# Trial notes: an antibody Fv against an ArsR-type helix-turn-helix domain

These notes follow an antibody Fv, one heavy and one light variable domain, through successive trials against an HTH arsR-type domain-containing protein from Cyanobacteriota. ArsR-family proteins are typically DNA-binding transcriptional repressors. Everything said here about structure and binding was computed by prediction; nothing was measured. Each trial was compared with the best design so far, called the incumbent.

Target sequence: MDVLAEYFKVFSEPNRLAVLDALRDGPLNVTAVVEHTGLSQALVSKHLKLLTIAGVVQRRPQGSLVFYEVSDRAVFRLITQAEKLLLATRRQQLDALAASL

Starting design, heavy and light chains: VH: EVQLQESGPSLVKPSQTLSLTCSVTGDSIINNSWSWIRKFPGNKLEYMGYIDFEGKTYYHPSLKSRISITRDTSKNQYYLQLNSVTTEDTATYYCARQGFKYWGQGTSVTVSS VL: DIVLTQSPATLSVTPGDSVSLSCRASQSVDGDLHWYQQKSHESPRLLIKYAFRLLSGIPSRFSGSGSGTDFTLSINSVETEDFGMYFCQQRYDEPLTFGGGTKLEIK

The two are predicted to dock like this:
Amino acid sequence: MDVLAEYFKVFSEPNRLAVLDALRDGPLNVTAVVEHTGLSQALVSKHLKLLTIAGVVQRRPQGSLVFYEVSDRAVFRLITQAEKLLLATRRQQLDALAASL
Amino acid sequence: EVQLQESGPSLVKPSQTLSLTCSVTGDSIINNSWSWIRKFPGNKLEYMGYIDFEGKTYYHPSLKSRISITRDTSKNQYYLQLNSVTTEDTATYYCARQGFKYWGQGTSVTVSS
Amino acid sequence: DIVLTQSPATLSVTPGDSVSLSCRASQSVDGDLHWYQQKSHESPRLLIKYAFRLLSGIPSRFSGSGSGTDFTLSINSVETEDFGMYFCQQRYDEPLTFGGGTKLEIK
């Protein structure tokens, strides 16, 4: 459970999720991730490093540039399932509130 | 702001080669992958292929024998070449950036004798 | 190739109506399904990426739902600027493919 908990912590920061989402359409270098997310270069570099350490993304050197790509696209299925569960829970809470009125 | 602009001939004769240019401003083409898409009469869209950040290409299987996508990073342009065209290649041709948020305005190409 | 079937082919409505446009994939595309609007003489405009994520600047009356093979674009209270063609696109597997489109027209 400790290893799994550490893995889930990778996804617990909204800017890091935004950086990961920018890579969903294919590999990008830091300049492109900055443009896609609107985050500072320092913040983008920090989150790319954390995602790389966690094995969620990997570095691909190309000449003088470094591109980052998602190691396994299945990570997006995980995130989507979490979003679905959150929406279902909120609908149940809204339905319960409506029934008590 | 990222802008893409297609250019090339509006009329091509059957059996000739169609050559189009996409000029990119507001981004360097080495930062992304770049696509060609066409829209036939009757509103059918076809994805033709792309050139990636490494300069590698990927083509729709139906076009693979006669399509070529290339780039010139010094001009910040990429190109479509379609060989042996027929009237069935009559379409509006678009260039687009990875993610498909940014498209060119489109260029209409008619293939007829 | 993954075939995307959009229905209906044409949808005639009055401004203020709410509508749903269907896109069905021949095999699962997971959540890698995207929606475009195209008006006459314009390039396609990306509305929704990854089934439900609305792009910045797109009105909140647009929404998307679905996963796997069945996807829906919904427009709550259609406005006059919404009339035009709507296409779905999958990016799950190559070649990337588009649906045949739904024409949204004024009744």
């Amino acid at each position: 459970m400790d290893v799994l908990a550490e893995y889930f912590k990778v996804f617990s920061e909204p800017n890091r999720l935004a950086v990961l989402d920018a890579l969903r359409d294919g590999p990008l270098n830091v300049t492109a991730v900055v443009e896609h997310t609107g985050l500072s270069q320092a913040l983008v570099s920090k989150h790319l490093k954390l995602l790389t350490i966690a094995g969620v993304v990997q570095r691909r050197p190309q000449g003088s540039l470094v591109f980052y790509e998602v190691s396994d696209r299945a990570v997006f299925r995980l995130i989507t399932q979490a979003e679905k569960l959150l929406l279902a829970t909120r609908r149940q809470q809204l339905d319960a509130l409506a029934a008590s009125l | 702001e990222v802008q893409l602009q297609e250019s090339g001939p509006s009329l091509v004769k059957p059996s000739q080669t169609l050559s189009l240019t996409c000029s990119v401003t507001g981004d360097s083409i080495i930062n992304n992958s770049w696509s060609w898409i066409r829209k036939f009469p009757g509103n059918k869209l076809e994805y033709m292929g792309y050139i990636d950040f490494e300069g590698k290409t990927y083509y729709h299987p139906s076009l693979k024998s006669r399509i070529s996508i290339t780039r010139d990073t010094s001009k910040n342009q990429y190109y479509l070449q379609l060989n042996s065209v027929t009237t069935e290649d009559t379409a509006t041709y678009y260039c687009a950036r990875q993610g498909f948020k940014y498209w060119g305005q489109g260029t209409s190409v008619t293939v007829s004798s | 190739d993954i075939v995307l079937t959009q229905s209906p082919a044409t949808l005639s409505v009055t401004p203020g109506d709410s509508v749903s446009l269907s896109c069905r994939a021949s095999q699962s595309v997971d959540g890698d399904l995207h929606w475009y609007q195209q008006k006459s003489h314009e390039s396609p405009r990306l509305l929704i990426k990854y089934a439900f994520r609305l792009l910045s600047g797109i009105p909140s009356r647009f929404s998307g739902s679905g996963s796997g093979t069945d996807f829906t674009l919904s427009i709550n209270s259609v406005e006059t600027e919404d009339f035009g063609m709507y296409f779905c696109q999958q990016r799950y597997d190559e070649p990337l493919t588009f649906g045949g489109g739904t024409k949204l027209e004024i009744k």

Numbering runs sequentially along each chain. In the starting model, the heavy chain sat over the target's 25–29 loop and nearby strands. Heavy Phe53 rested against target Pro27, Gln62 and Phe67, heavy Ile30 against target Leu65, and heavy Asn31 hydrogen-bonded to target Asn29. Heavy Arg97 formed a salt bridge with target Glu35. The light chain covered a more charged, largely helical surface: its Asp30 and Asp32 paired with target Arg77 and Arg73, its Arg53 with target Asp21 and Glu83, and its Arg91 with target Asp25.

1. The first trial made one mutation, heavy Glu54Tyr, in CDR-H2. Glu54 formed a salt bridge with target Arg60 and lay against target Gln62. When heavy Glu54Tyr was put into the binder, predicted affinity for the target fell steeply, so the incumbent stayed. The model gave no trustworthy placement for Tyr54. Tyr is larger than Glu and carries no charge to pair with Arg60; either difference could have contributed.

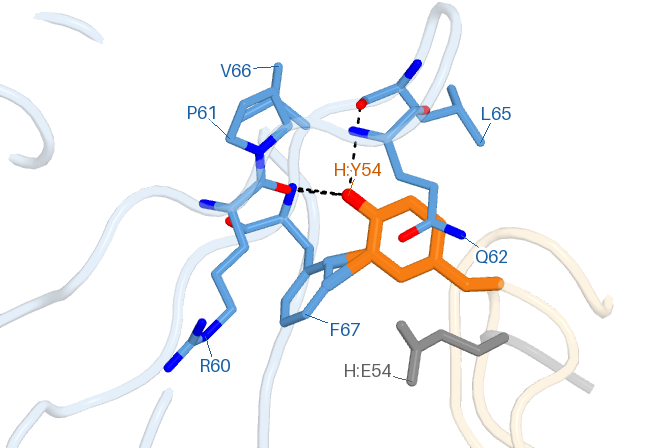
Heavy Glu54Tyr beside target Arg60, Gln62 and Phe67, with the old side chain gray, the new one orange and target residues blue. Throughout, dashed lines are the polar contacts of just the one model drawn; the text goes by what most predictions agree on, which may be fewer bonds.

2. This trial combined heavy Asn32Arg + heavy Gly99Met + light Tyr50His + light Tyr92Leu. Heavy Asn32 and Gly99 made only slight contact with the target, and light Tyr92 had no lasting contact. Light Tyr50 lay against target Arg24 and hydrogen-bonded to target Asp25. Assessed together, the four mutations were predicted to underperform the incumbent by a wide margin, and none was kept. No replacement could be placed reliably, so the contacts do not show which change did the damage.

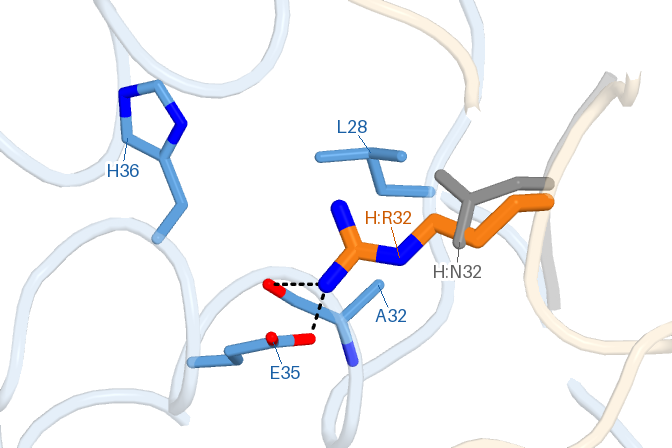
Heavy Asn32Arg near target Leu28, Ala32, Glu35 and His36.

3. The mutations were heavy Phe53Tyr + heavy Glu54Ala + heavy Gln98Ser + light Arg91Val. Phe53 and Glu54 held the contacts already described; heavy Gln98 hydrogen-bonded to the backbone of target Asp25 and touched Gly26, and light Arg91 paired with Asp25. With all four in place, the binder was predicted to bind the target more readily, and together they became the new incumbent. Tyr53 kept the contacts of Phe53, Ala54 still touched target Gln62, and Ser98 kept a hydrogen bond to the backbone of Asp25. Val91 had no steady contact, but light Lys49 now paired with Asp25 and light Asp32 with target Arg24. These new charge pairs may have helped, though the gain cannot be assigned to any one mutation. Since this set tolerated the loss of Glu54's charge, bulk looks the likelier problem with Tyr54 in trial 1.

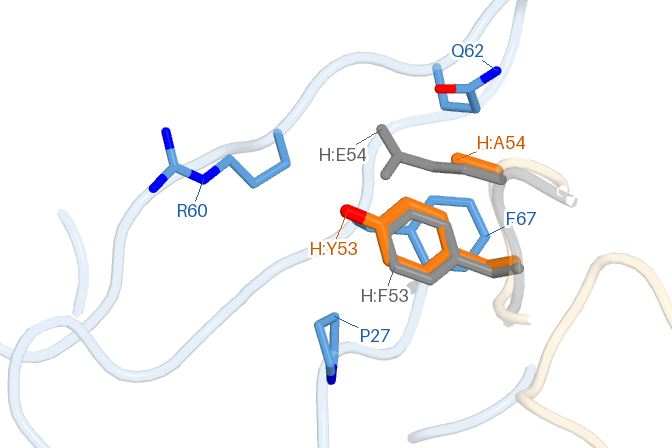
Heavy Phe53Tyr and heavy Glu54Ala near target Pro27, Arg60, Gln62 and Phe67.

4. Four mutations were tried: heavy Ala54Asn + heavy Arg97Asn + heavy Ser98His + light Tyr50Asp. Ala54 touched target Gln62, Arg97 paired with Glu35, and Ser98 hydrogen-bonded to the backbone of Asp25. Light Tyr50 lay on Arg24 and hydrogen-bonded to both its backbone and Asp25. Following these mutations, the complex with the target was predicted to be far less stable, and the incumbent was unchanged. None of the new side chains had a dependable position. Replacing Arg97 with neutral Asn removed the charge opposite Glu35, which may have contributed, but the trial does not separate the four effects.

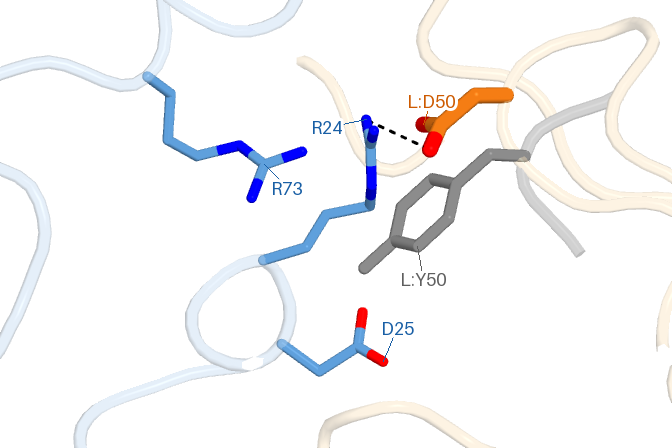
Light Tyr50Asp near target Arg24, Asp25 and Arg73.

5. Here a single mutation, light Asp32His, was made in CDR-L1. Asp32 formed salt bridges with target Arg24 and Arg73. With light Asp32His applied, binding to the target was presumably much reduced, and Asp32 was retained. His32 could not be placed with confidence. The likely reason is charge: His cannot supply the negative charge that Asp offered to two arginines.

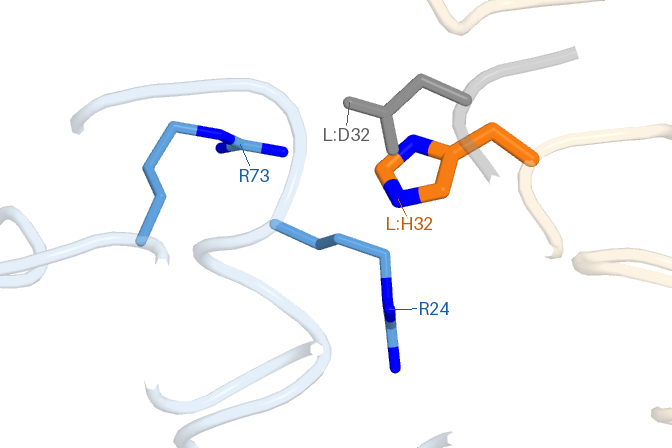
Light Asp32His near target Arg24 and Arg73.

6. Heavy Asn32Arg, part of the mixture in trial 2, was now tested alone in CDR-H1. Asn32 only grazed target Leu28, Ala32 and His36. The modelled complex suggested that heavy Asn32Arg, versus the incumbent, tightened binding to the target, and Arg32 was carried forward. Arg32 rested against Leu28 and Ala32, hydrogen-bonded to the backbone of Ala32 and formed a salt bridge with Glu35. The hydrogen bond from heavy Ser98 to Asp25 disappeared. The gain probably came from a long, positively charged side chain meeting an acidic residue that Asn32 had not engaged.

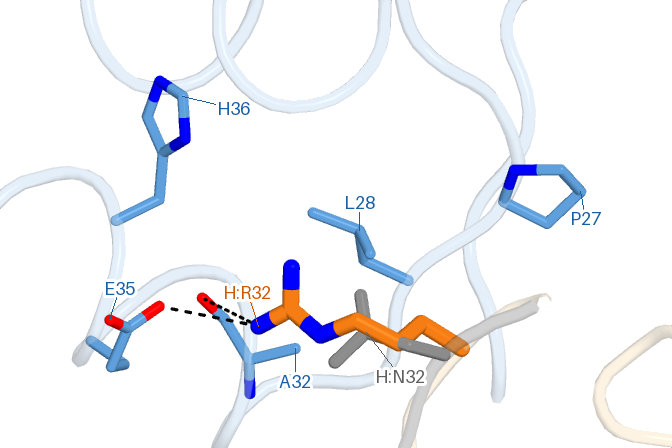
Heavy Asn32Arg near target Leu28, Ala32, Glu35 and His36.

7. The mutations were heavy Tyr53Gln + heavy Ala54Met + heavy Tyr102Phe + light Tyr50Val. Heavy Tyr53 covered target Pro27, Gln62 and Phe67, Ala54 touched Gln62, and Tyr102 came only marginally near Glu35. Light Tyr50 held its contacts with Arg24 and Asp25. When these four were put into the binder, predicted affinity for the target fell by a large amount, and all were dropped. None of the replacements had a reliable pose. Losing aromatic rings at both heavy 53 and light 50 is a plausible cause, but the mutations were not tested separately.

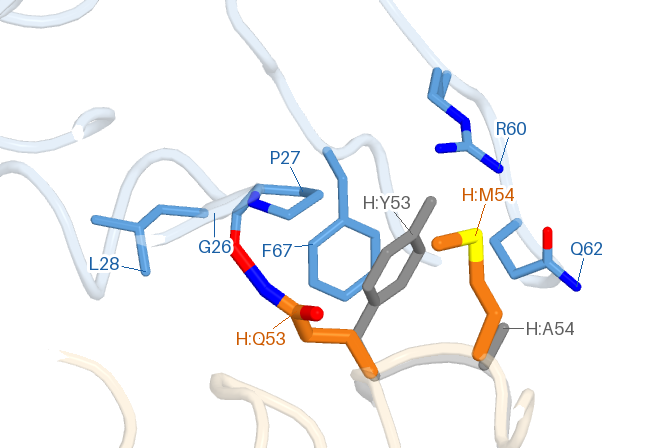
Heavy Tyr53Gln and heavy Ala54Met near target Pro27, Arg60, Gln62 and Phe67.

8. Light Tyr50His, also seen in trial 2, was tested alone. Tyr50 lay on target Arg24, hydrogen-bonded to its backbone and reached Asp25 with another hydrogen bond. Assessed on its own, light Tyr50His was predicted to underperform the incumbent, though not as drastically as the mixture in trial 2 had. Tyr50 stayed. His50 still touched Arg24 and hydrogen-bonded to it, but its bond to Asp25 was gone. The smaller His side chain probably replaced only part of what Tyr supplied.

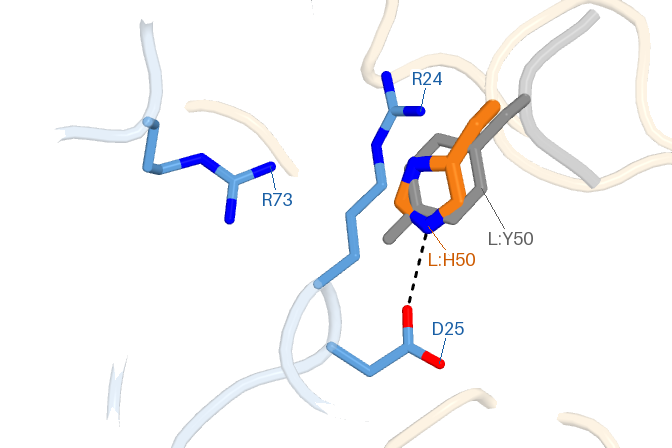
Light Tyr50His near target Arg24, Asp25 and Arg73.

9. Heavy Arg97Glu reversed a charge in CDR-H3. Arg97 formed a salt bridge with target Glu35. With Glu97 in place, the binder was predicted to bind the target far less readily, and Arg97 remained. The new side chain had no confident position. Putting a negative charge where Arg97 had faced an acidic residue would be expected to replace attraction with repulsion.

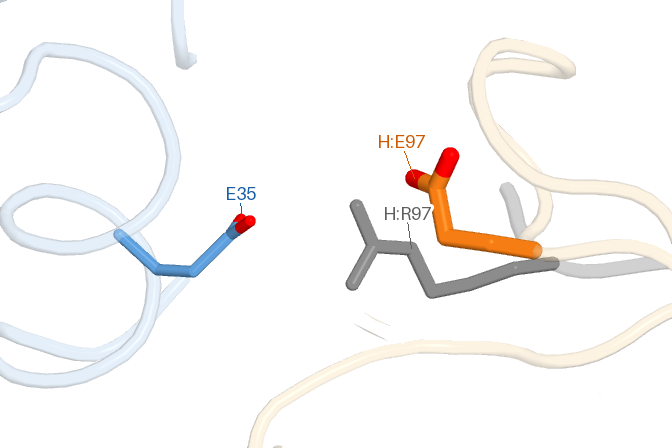
Heavy Arg97Glu near target Glu35.

10. Heavy Ser98Gln restored the residue found in the starting design, now alongside Arg32. Ser98 had only a marginal contact with target Asp25. Following heavy Ser98Gln, the complex with the target was predicted to be more stable, and Gln98 entered the incumbent. It hydrogen-bonded to the backbone of Asp25, Gly26 and Pro27 and lay against Asp25 and Gly26. The longer, polar Gln side chain probably suited this exposed stretch of loop backbone better than short Ser.

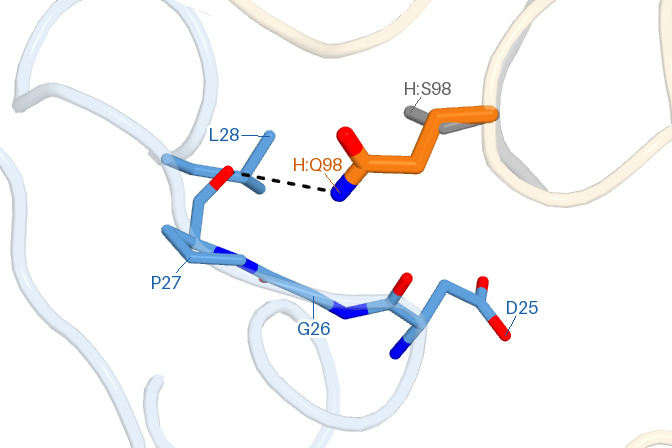
Heavy Ser98Gln near target Asp25, Gly26, Pro27 and Leu28.

11. This trial joined heavy Asn31Ser + heavy Ala54Ser + heavy Lys101Asp + light Asp30Glu. Asn31 hydrogen-bonded to target Asn29, Ala54 touched Gln62, Lys101 had no steady contact, and light Asp30 paired with Arg77. With these mutations applied, binding to the target was presumably reduced, and the incumbent stood. Ser31 made only light contacts and lost the hydrogen bond to Asn29; Ser54 also touched Gln62 more weakly. Light Glu30 kept the pairing with Arg77, while heavy Arg32 lost its contact with Ala32. The shorter Ser31 may have contributed, but the mutations were not separated.

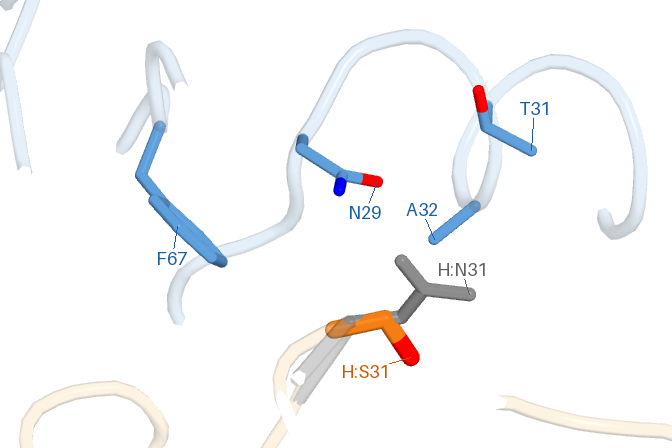
Heavy Asn31Ser near target Asn29, Thr31, Ala32 and Phe67.

12. Light Phe52Tyr was a small change in CDR-L2, adding a hydroxyl to the ring. Phe52 made only slight contact with target Glu83. The modelled complex suggested that light Phe52Tyr, versus the incumbent, left binding to the target about the same, so Phe52 was kept. Tyr52 brushed Thr80 and Lys84 instead. One weak contact had been exchanged for others, which fits the lack of a clear effect.

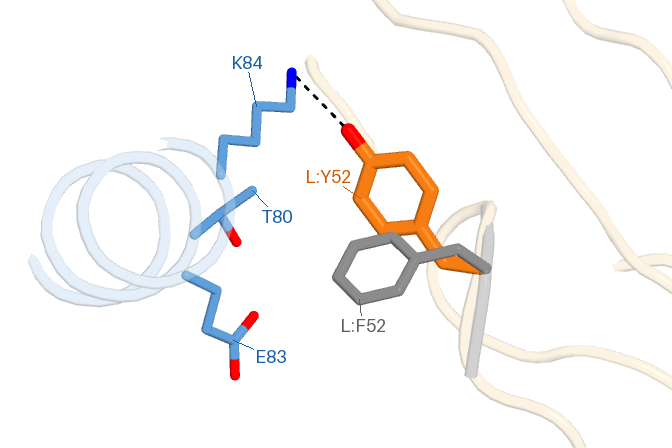
Light Phe52Tyr near target Thr80, Glu83 and Lys84.

13. Light Tyr92Phe removed a hydroxyl in CDR-L3. Tyr92 met target Arg73 through a hydrogen bond from its own backbone, not its side chain. When light Tyr92Phe was put into the binder, predicted affinity for the target held at about the same level, and Tyr92 was kept. The backbone hydrogen bond was absent from the new model, yet the prediction barely moved. This suggests that neither that bond nor the Tyr hydroxyl counted for much.

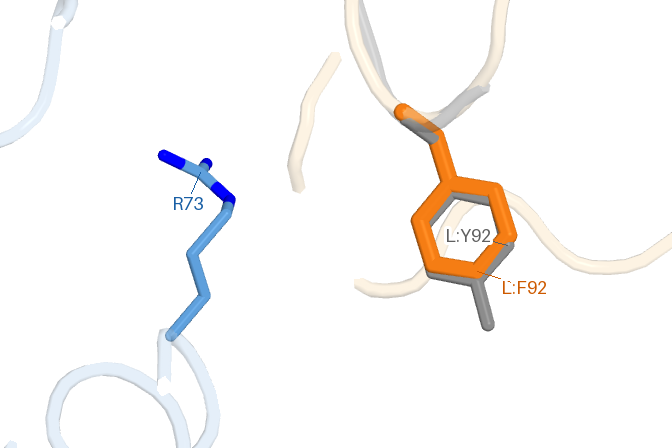
Light Tyr92Phe near target Arg73.

14. Four mutations came together: heavy Arg32Gln + heavy Ala54Ile + light Arg53Pro + light Tyr92Asp. Heavy Arg32 lay against target Leu28 and Ala32 and paired with Glu35; Ala54 touched Gln62. Light Arg53 paired with Asp21 but sat near like-charged Arg24, and Tyr92 had its backbone bond to Arg73. Assessed as a set, they were predicted to underperform the incumbent by a wide margin, and none was adopted. Gln32 kept Leu28 and hydrogen-bonded to His36, but lost the pairing with Glu35. Ile54 still touched Gln62, while light Pro53 and Asp92 had no steady contacts. Two salt bridges had gone, a plausible cause that this mixture cannot prove.

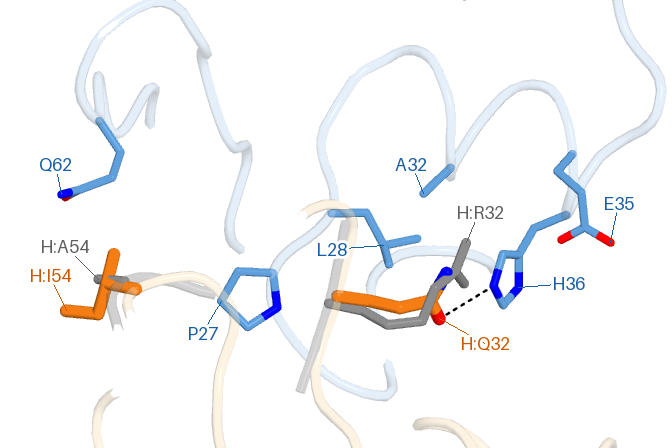
Heavy Arg32Gln and heavy Ala54Ile near target Leu28, Glu35, His36 and Gln62.

15. The mutations were heavy Tyr53Phe + heavy Ala54Ser + heavy Gln98Ser + light Asp93Ser. Tyr53 covered target Pro27, Gln62 and Phe67, Ala54 touched Gln62, and Gln98 held the backbone of the 25–27 loop. Light Asp93 had no steady contact. With the set in place, the binder was predicted to bind the target less readily, and the incumbent was retained. Phe53 kept its neighbors and added Arg60, and Ser54 still touched Gln62. Ser98, however, was left with only a faint contact with Asp25. That loss is the likeliest explanation and agrees with trial 10, although the trial did not isolate it.

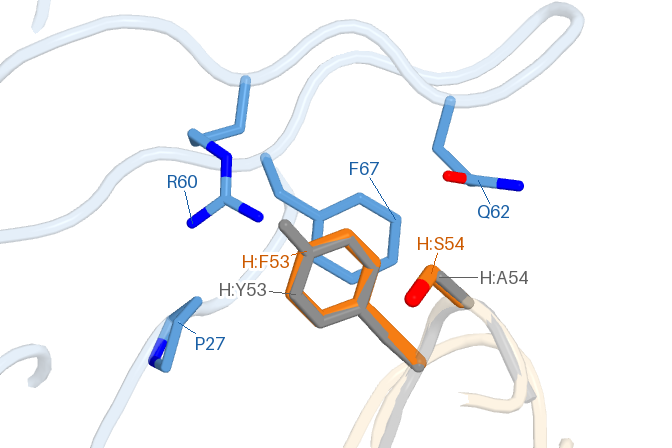
Heavy Tyr53Phe and heavy Ala54Ser near target Pro27, Arg60, Gln62 and Phe67.

16. Light Phe52Leu returned to the position examined in trial 12, replacing the ring with a smaller aliphatic side chain. Phe52 still had just a slight contact with target Glu83. Following light Phe52Leu, the complex with the target was predicted to be about equally stable, and Phe52 stayed. Leu52 had no steady contact. Little was there to lose, which probably explains the flat result.

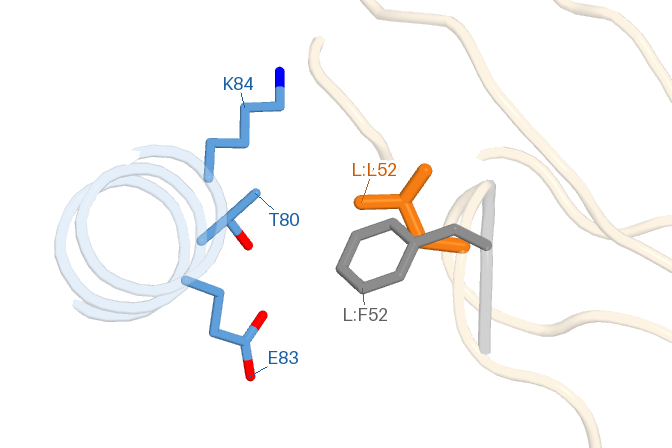
Light Phe52Leu near target Thr80, Glu83 and Lys84.

17. Heavy Arg32Ile exchanged a long charged side chain for a greasy one. Arg32 lay against target Leu28 and Ala32 and formed a salt bridge with Glu35. With heavy Arg32Ile applied, binding to the target was presumably greatly reduced, and Arg32 was kept. Ile32 still touched Leu28 but lost Ala32 and the pairing with Glu35; light Phe52 gained a contact with Thr80. Contact with Leu28 alone evidently did not compensate in the prediction, which points to the charge of Arg32 as important.

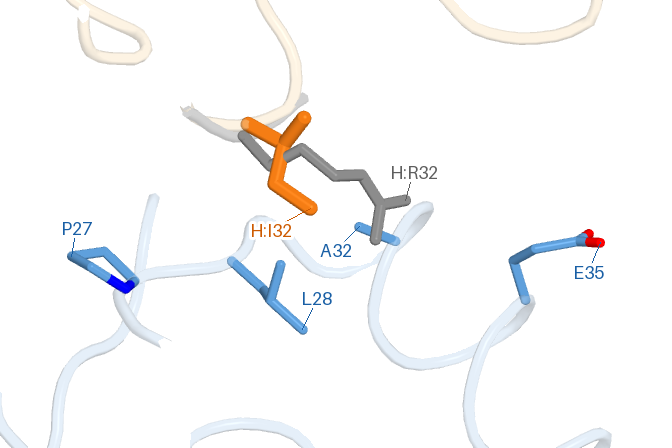
Heavy Arg32Ile near target Leu28, Ala32 and Glu35.

The best design was therefore the incumbent set in trial 10. It differed from the start by heavy Asn32Arg + heavy Phe53Tyr + heavy Glu54Ala + light Arg91Val, and was predicted to bind far better than the starting design.

Final design, heavy and light chains: VH: EVQLQESGPSLVKPSQTLSLTCSVTGDSIINRSWSWIRKFPGNKLEYMGYIDYAGKTYYHPSLKSRISITRDTSKNQYYLQLNSVTTEDTATYYCARQGFKYWGQGTSVTVSS VL: DIVLTQSPATLSVTPGDSVSLSCRASQSVDGDLHWYQQKSHESPRLLIKYAFRLLSGIPSRFSGSGSGTDFTLSINSVETEDFGMYFCQQVYDEPLTFGGGTKLEIK

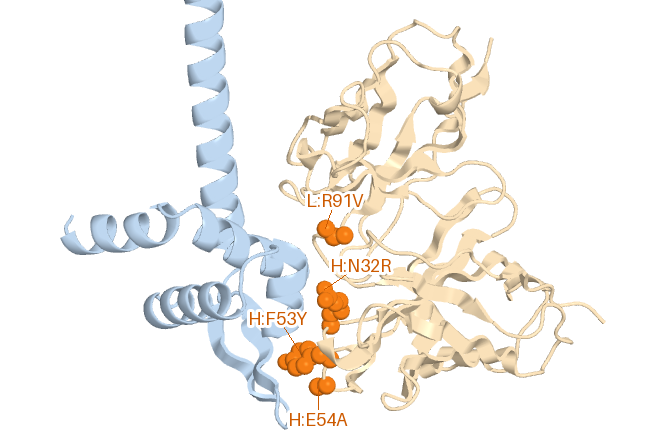
The whole final complex, with the target pale blue, the binder pale orange and the side chains that differ from the start shown as orange spheres.

**What this target wants from a binder**

The predictions favored a positive charge facing target Glu35. Heavy Arg32 did this best: Ile was much worse alone, and Gln was part of a much worse set. Heavy Arg97 should not become acidic, although its pairing with Glu35 was no longer among the main contacts of the final model. On the light chain, Asp32 was favored between target Arg24 and Arg73, and His was a poor substitute.

At the 25–27 loop, the predictions favored heavy Gln98, long and polar enough to hydrogen-bond to the backbone. Light Tyr50 was favored over His beside Arg24 and Asp25; Asp and Val there appeared only in failed mixtures. An aromatic residue at heavy 53 suited Pro27, Gln62 and Phe67, but Tyr and Phe were never compared in isolation. A small residue at heavy 54 seemed prudent: Tyr was much worse alone, and larger residues appeared only in poor sets. Even Ser was never part of an improvement.

Light 52 tolerated Tyr or Leu, and light 92 tolerated Phe, so these positions offered little predicted gain from such changes. The chief things to avoid were lost or reversed charges opposite the target's charged residues, and bulk at heavy 54.